Substitutions in a nanobody directed at a Sel1 repeat family protein

Target, a Sel1 repeat family protein or one domain of it: MKNCQQIIQLAKQGDAQSQYELGLMYELGAGVDKDLSQAFEWYQKSAQQEQAKAQYNLGIFFALGKGTKKDIIKSKQWIRRANENGYSGASIF

Starting binder, a nanobody (VHH) of 115 residues: QLQLVESGGGLVQAGGSMRLSCAASRNTFELLTGWHRQAPGKQRELVAKILGDLTNYADSVKGRFTISRDNTKNTVYLQMNSLKVEDTAVYYCAATDPTTKENYWGQGTQVTVSS

Here is the predicted structure of the unmutated complex.
Amino acid sequence: MKNCQQIIQLAKQGDAQSQYELGLMYELGAGVDKDLSQAFEWYQKSAQQEQAKAQYNLGIFFALGKGTKKDIIKSKQWIRRANENGYSGASIF
Amino acid sequence: QLQLVESGGGLVQAGGSMRLSCAASRNTFELLTGWHRQAPGKQRELVAKILGDLTNYADSVKGRFTISRDNTKNTVYLQMNSLKVEDTAVYYCAATDPTTKENYWGQGTQVTVSS
Repeated sequence: MKNCQQIIQLAKQGDAQSQYELGLMYELGAGVDKDLSQAFEWYQKSAQQEQAKAQYNLGIFFALGKGTKKDIIKSKQWIRRANENGYSGASIF
Repeated sequence: QLQLVESGGGLVQAGGSMRLSCAASRNTFELLTGWHRQAPGKQRELVAKILGDLTNYADSVKGRFTISRDNTKNTVYLQMNSLKVEDTAVYYCAATDPTTKENYWGQGTQVTVSS
């Protein structure tokens, strides 16, 4: 099991899965203080590397205006991309 | 930690309308909230869902059903118009935290559409 410091180090080194996990940590305040802007930035980095769960969460952030300006068009685009990358939770938006 | 209570079900004639309500114990704006239904002998299926301002519908209900919310009452609605006998089912309110994937379900309300 990776600890918070391992996740942070791997995310900074470009590991897409760890970038997604760091986004979760900032969104939930788990192991770091909650920070939606940081969560958005880490989800975006992970999503740009085609991490499907991060793409879905990034889409949710755009839909709700969490850590970013609300943007329904980008939300739908990222959710569609997550679906195309095999994340079934994205299949309806 | 989240409770959902459905109301508004009952008996309605085909072609009629009915509105279901889902009262939540707290705000659900940031949750994927919606309606599922289960007819006798069938699998539970998604009917409609809402997240923030995004909505989505099953193909079988598009144009007839509308999901909406009132954040001041922590309530999500399903307006069902042009009801058909095949809409007969137990309707469940459900919410999913899109981050943690935690699911919350109501106990269901029966909708019966008679011909």

The site was largely helical, with a hydrophobic surface that included target Ile60, Ala63, Leu64 and Ile72. Target loops added Lys66, Lys70, Tyr87, Ile92 and Phe93. The binder's CDR1 lay against Leu64, Lys66 and Phe93. CDR2 covered the hydrophobic surface and reached Lys70, Lys76 and the target's last two residues, while CDR3 met Glu27, Leu28, Ile60 and Tyr87.

Residues were numbered sequentially along each chain, without an antibody numbering scheme. All structures and effects on binding came from computation, and none was measured by experiment. Each mutant was built on the best design so far, the baseline, and compared with it.

Mutant 1. Glutamate was put in place of Asp53, a CDR2 residue that formed a salt bridge with target Lys70. With this substitution, the binder was predicted to hold the target more tightly, and the mutant became the baseline. Glu53 kept the salt bridge. Its extra methylene group may have let the carboxylate reach the lysine with less strain.

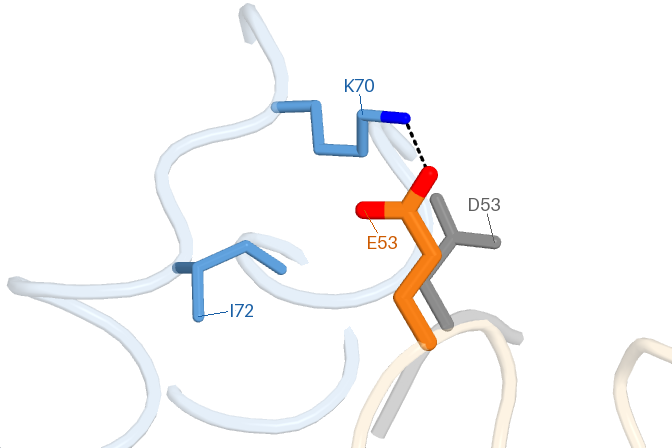
Glutamate (orange) in place of binder Asp53 (gray), with target Lys70 and Ile72 in blue. Throughout, dashed lines are the polar contacts of just the one model drawn; the text follows the consensus of the predictions, so the two can differ.

Mutant 2. CDR2 received tyrosine in place of Lys49, methionine in place of Glu53 and tyrosine in place of Asn56. Lys49 and Asn56 had rested on target Phe93, Asn56 had hydrogen-bonded to the backbone of target Ile92, and Glu53 had paired with target Lys70. The computed outcome for binding was a decline, and the baseline stood. The mutant could not be placed reliably on the target. Losing the acid was a plausible cause, but could not be separated from adding the tyrosines.

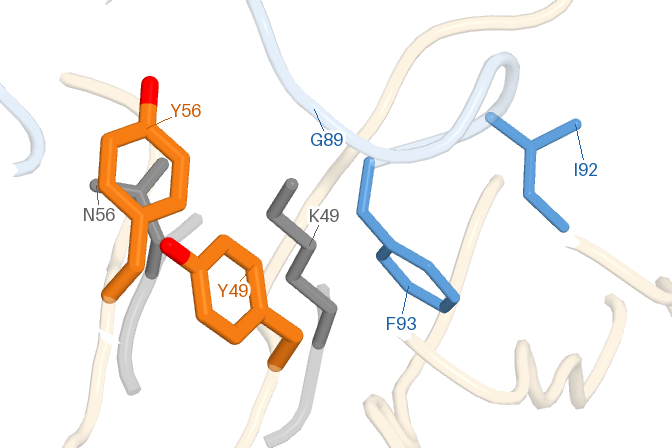
Tyrosines in place of binder Lys49 and Asn56, with target Gly89, Ile92 and Phe93.

Mutant 3. Arginine went in place of Glu53, the partner of target Lys70. According to the prediction, this mutant bound far worse than the baseline, and it was dropped. No dependable binding geometry emerged. Reversing the charge probably turned an attraction to the lysine into a repulsion.

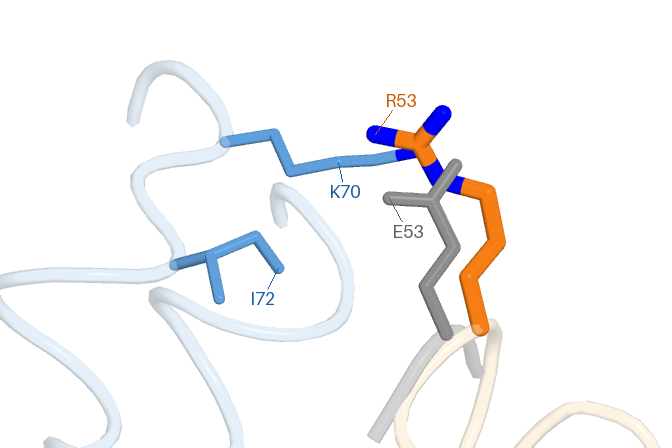
Arginine in place of binder Glu53, with target Lys70 and Ile72.

Mutant 4. Isoleucine was tried in place of Thr28, a CDR1 residue with no consistent target contact. The predicted affinity stayed about where it was, and threonine was retained. Ile28 did not engage the target either, which probably explained the indifference. Elsewhere, binder Glu53 settled against target Ile72 without evident benefit.

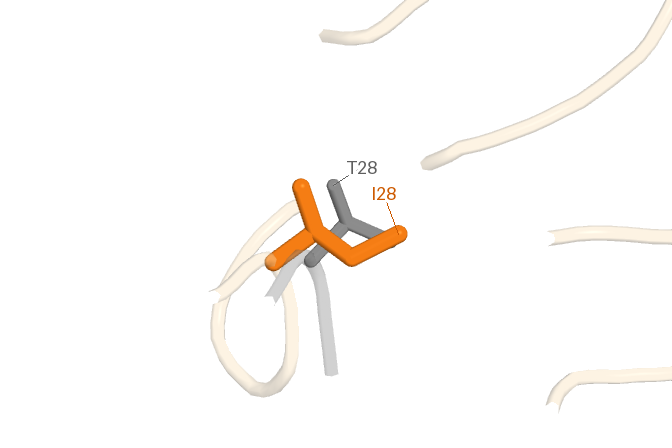
Isoleucine in place of binder Thr28, with no target residue close enough to be drawn.

Mutant 5. This mutant had isoleucine in place of Leu32 in CDR1, methionine in place of Leu54 in CDR2 and valine in place of Glu102 in CDR3. Leu32 had touched target Phe93, Leu54 had lain against target Ala63, Ile72, Lys76 and Phe93, and Glu102 had lacked a steady partner. The result was a gain in predicted affinity, and all three entered the baseline. Ile32 and Met54 kept their predecessors' partners and Val102 found none, so the contacts neither explained the gain nor singled out a substitution.

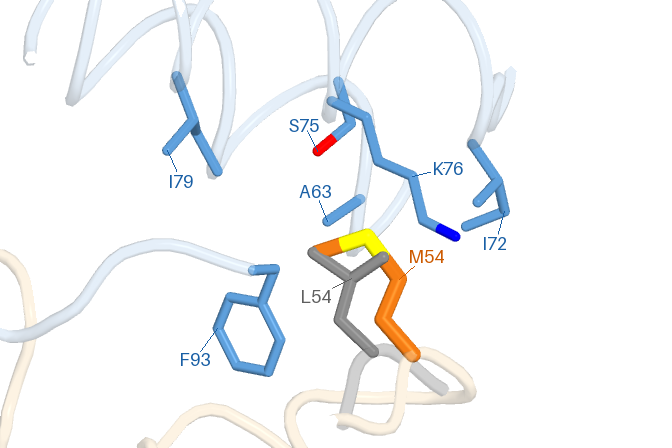
Methionine in place of binder Leu54, with target Ala63, Ile72, Ser75, Lys76, Ile79 and Phe93.

Mutant 6. Alanine was put in place of Gly52, which only grazed target Leu64 from CDR2. With alanine, the modelled binder appeared to bind more tightly, and the substitution was carried forward. Ala52 lightly touched target Ala63, Leu64 and Ile72. Its methyl group may have filled a small hydrophobic gap, or steadied a loop that glycine had left flexible.

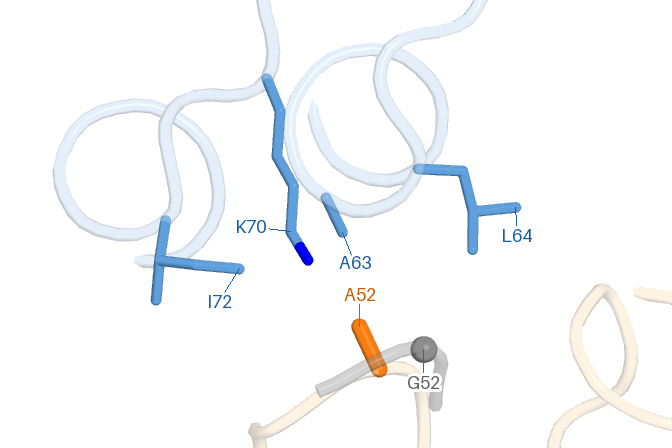
Alanine in place of binder Gly52, with target Ala63, Leu64, Lys70 and Ile72.

Mutant 7. CDR3 received phenylalanine in place of Thr99 and leucine in place of Lys101. Thr99 had hydrogen-bonded to target Glu27 and leaned on it and Leu28, while Lys101 had hydrogen-bonded to target Tyr87. The outcome was a decline in predicted binding, and neither was kept. Phe99 spread over target Glu27, Asn57, Ile60, Phe61 and Lys66, and Leu101 met target Gly89 and Ala90. Binder Glu30 gained a salt bridge to target Lys66 and binder Pro98 a backbone hydrogen bond to target Tyr56, but binder Phe29 left target Leu64. The new contacts apparently did not repay the lost hydrogen bonds and Phe29 packing.

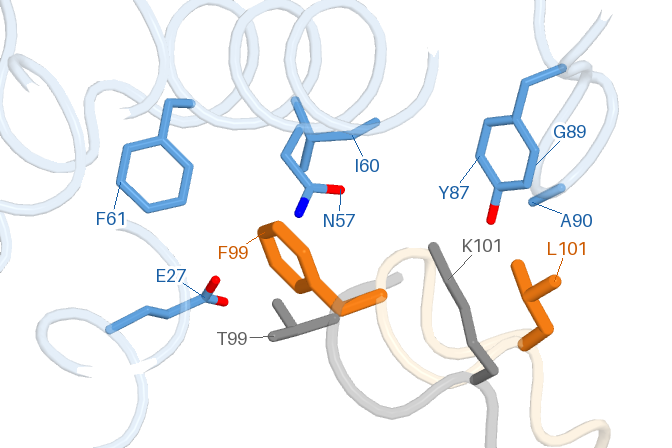
Phenylalanine and leucine in place of binder Thr99 and Lys101, with target residues including Glu27, Ile60, Phe61 and Tyr87.

Mutant 8. Phenylalanine went in place of Asp97, a CDR3 residue with no stable target contact. The prediction had this mutant binding worse than the baseline, so aspartate stayed. Phe97 found no partner either, but nearby Thr99 exchanged its contact with target Leu28 for one with Asn57. This suggested an indirect effect, with Asp97 helping to shape the loop.

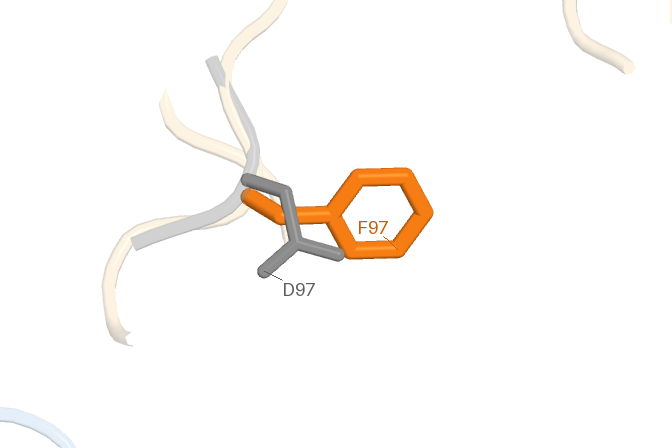
Phenylalanine in place of binder Asp97, with no target residue near enough to be drawn.

Mutant 9. The substitutions were leucine in place of Ala52, valine in place of Glu53 and isoleucine in place of Asn103. Ala52 had brushed target Ala63, Leu64 and Ile72, and Glu53 had paired with target Lys70 while resting on Ile72. Asn103, in CDR3, had made no lasting contact. Predicted affinity fell sharply, and the baseline was unchanged. The model gave no trustworthy complex. Crowding at position 52 and the missing charge at 53 were both plausible causes.

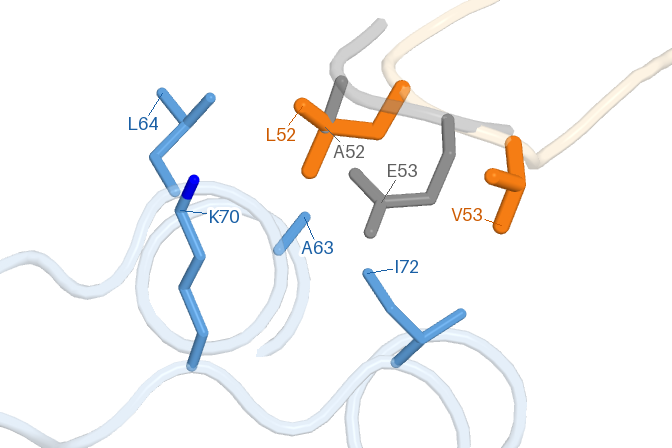
Leucine and valine in place of binder Ala52 and Glu53, with target Ala63, Leu64, Lys70 and Ile72.

Mutant 10. Valine was tried in place of Met54, which in this baseline lay against target Ile72 and Lys76. The result was a large loss of predicted affinity, and valine was discarded. The binder's placement became uncertain. Valine is shorter than leucine or methionine and branches next to the backbone, so it may have fallen short of the target helix or distorted CDR2.

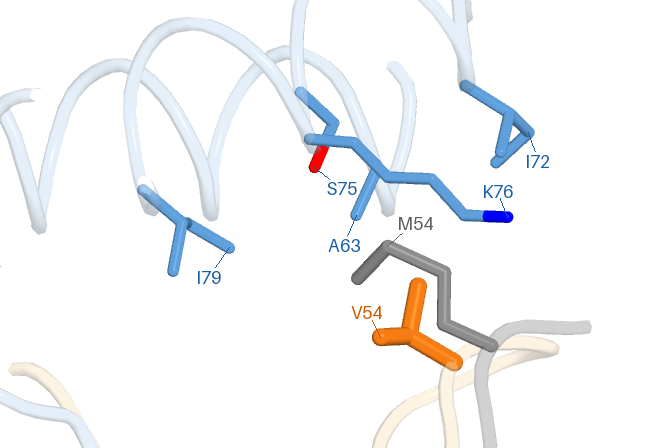
Valine in place of binder Met54, with target Ala63, Ile72, Ser75, Lys76 and Ile79.

Mutant 11. Isoleucine was put in place of Glu53, which bridged to target Lys70 and rested on Ile72. With isoleucine, the binder was predicted to bind far less tightly, and glutamate remained. Ile53 still touched target Ile72, and binder Lys49 picked up target Ser91, but the salt bridge was gone. Hydrophobic contact alone seemed unable to replace the charge pair.

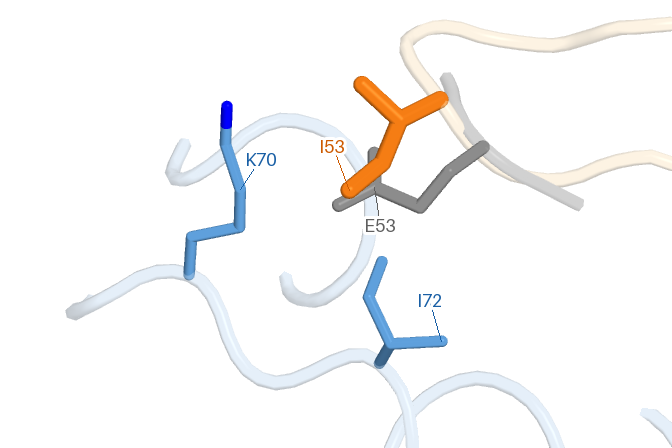
Isoleucine in place of binder Glu53, with target Lys70 and Ile72.

Mutant 12. This mutant had tyrosine in place of Glu53 and arginine in place of Lys101. The glutamate had engaged target Lys70 and Ile72, and the lysine had hydrogen-bonded to target Tyr87. The computed outcome for binding was a steep decline, and both were set aside. The binder shifted: Tyr53 hydrogen-bonded to target Ser75 and lay along it, Lys76 and Ile79, while Arg101 had no steady partner. CDR1 gained contact with target Ile60 and Ala63, but binder Met54 lost Ile72 and Lys76, and Pro98 lost Ile60. The original polar contacts may have held the loops in register.

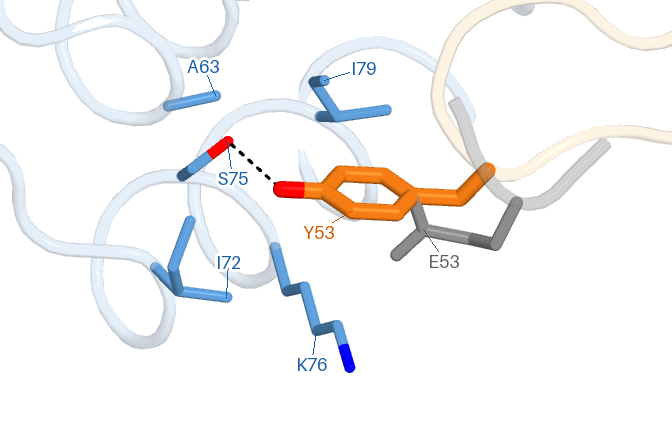
Tyrosine in place of binder Glu53, the old binder laid onto the new pose, with target Ala63, Ile72, Ser75, Lys76 and Ile79.

Mutant 13. Phenylalanine went in place of Ala52, which lightly touched target Ala63, Leu64 and Ile72. According to the prediction, the mutant bound far worse than the baseline, and alanine was kept. No reliable arrangement of the complex was found. A space that suited a methyl group probably had no room for an aromatic ring.

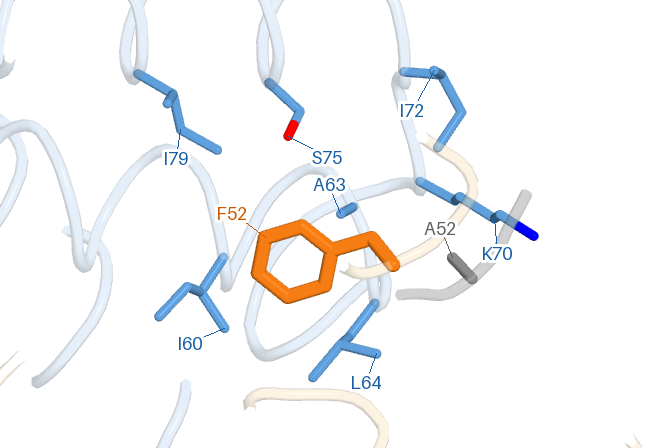
Phenylalanine in place of binder Ala52, with target residues including Ile60, Ala63, Leu64 and Ile72.

Mutant 14. CDR2 received leucine in place of Met54 and tyrosine in place of Asn56. Met54 had rested on target Ile72 and Lys76, whereas Asn56 by now had no steady contact. With this pair, predicted affinity rose, and the mutant became the baseline. The restored Leu54 sat against target Ala63, Lys76 and Phe93, and binder Tyr56 just reached target Ile92. A better fit around the end of the target chain may have helped, though neither substitution was tested alone.

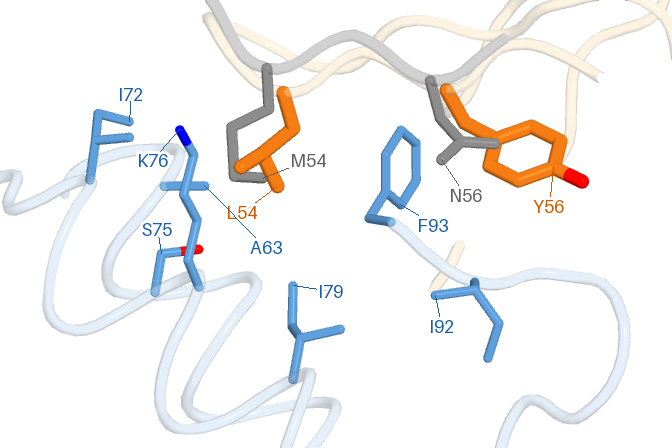
Leucine and tyrosine in place of binder Met54 and Asn56, with target residues including Ala63, Lys76, Ile92 and Phe93.

Mutant 15. Methionine was put in place of Ile50 and alanine in place of Thr55, CDR2 residues that both skimmed target Phe93. The result was a loss of predicted affinity, and the baseline stood. Neither new residue held a target contact. The light touches on Phe93 may have mattered, or the branched side chains may have supported the loop.

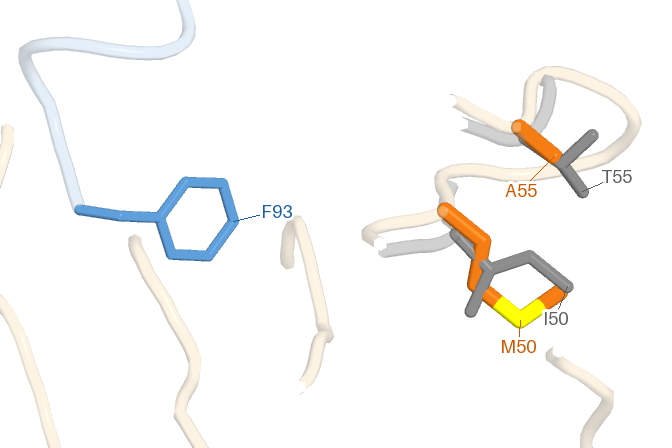
Methionine and alanine in place of binder Ile50 and Thr55, with target Phe93.

Mutant 16. CDR1 received valine in place of Thr28 and aspartate in place of Glu30. Thr28 had no regular partner, while Glu30 had lain on target Leu64 and formed a salt bridge with Lys66. The modelled binder appeared to bind about as tightly as before, and the pair was not adopted. Val28 stayed off the target, and the shorter Asp30 lost the bridge and only grazed Leu64. That salt bridge therefore seemed to contribute little.

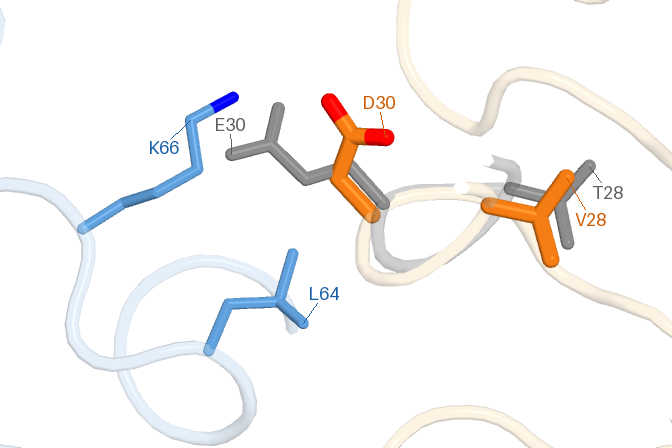
Aspartate and valine in place of binder Glu30 and Thr28, with target Leu64 and Lys66.

Mutant 17. Arginine went in place of Glu30 and tyrosine in place of Leu54. Glu30 had engaged target Leu64 and Lys66, and Leu54 had sat against target Ala63, Lys76 and Phe93. The predicted outcome for binding was a large decline, and neither was kept. The binder could not be positioned with confidence. Arginine may have repelled Lys66, or tyrosine may have been too bulky for the leucine's place.

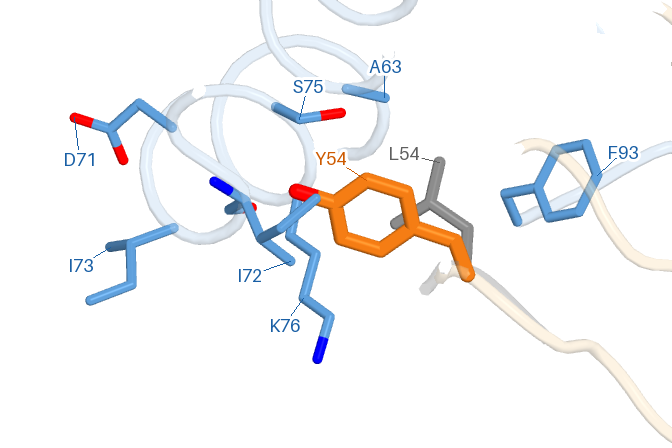
Tyrosine in place of binder Leu54, the mutant laid onto the earlier design's pose, with target residues including Ala63, Ile72, Lys76 and Phe93.

The best design was mutant 14, which was predicted to bind far better than the start and had a confidently modelled interface. It carried isoleucine in place of Leu32, alanine in place of Gly52, glutamate in place of Asp53, tyrosine in place of Asn56 and valine in place of Glu102.

Final binder: QLQLVESGGGLVQAGGSMRLSCAASRNTFELITGWHRQAPGKQRELVAKILAELTYYADSVKGRFTISRDNTKNTVYLQMNSLKVEDTAVYYCAATDPTTKVNYWGQGTQVTVSS

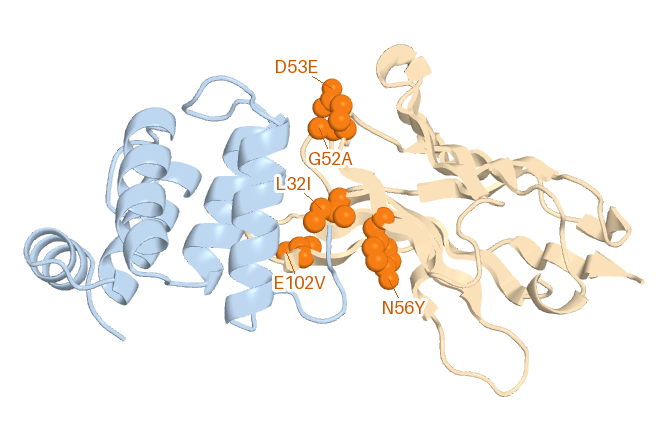
The final complex, with the target in pale blue, the binder in pale orange and the side chains that differ from the start as orange spheres.

The predictions favored a binder that covered the target's hydrophobic surface and kept particular polar contacts around it. Binder Leu51 lay on target Ile60, Leu64 and Phe93, joined by Phe29 and Glu30 on Leu64, Pro98 on Ile60, and Ile32 and Lys49 on Phe93. The clearest preferences were in CDR2: a small alanine at 52, glutamate at 53 to pair with target Lys70, and an aliphatic side chain with the reach of leucine or methionine at 54. In CDR3 they favored keeping Asp97, along with Thr99 and Lys101 as hydrogen-bond partners for target Glu27 and Tyr87. Binder Ile32, Tyr56 and Val102 arrived only in combinations, so their separate worth remained unknown.

Position 28 tolerated hydrophobic residues, and position 30 a shorter acid. The predictions argued against removing or reversing the negative charge at 53, adding bulk at 52, shortening 54 to valine, replacing Ile50 and Thr55 together, or trading the polar residues at 97, 99 and 101 for large hydrophobic ones.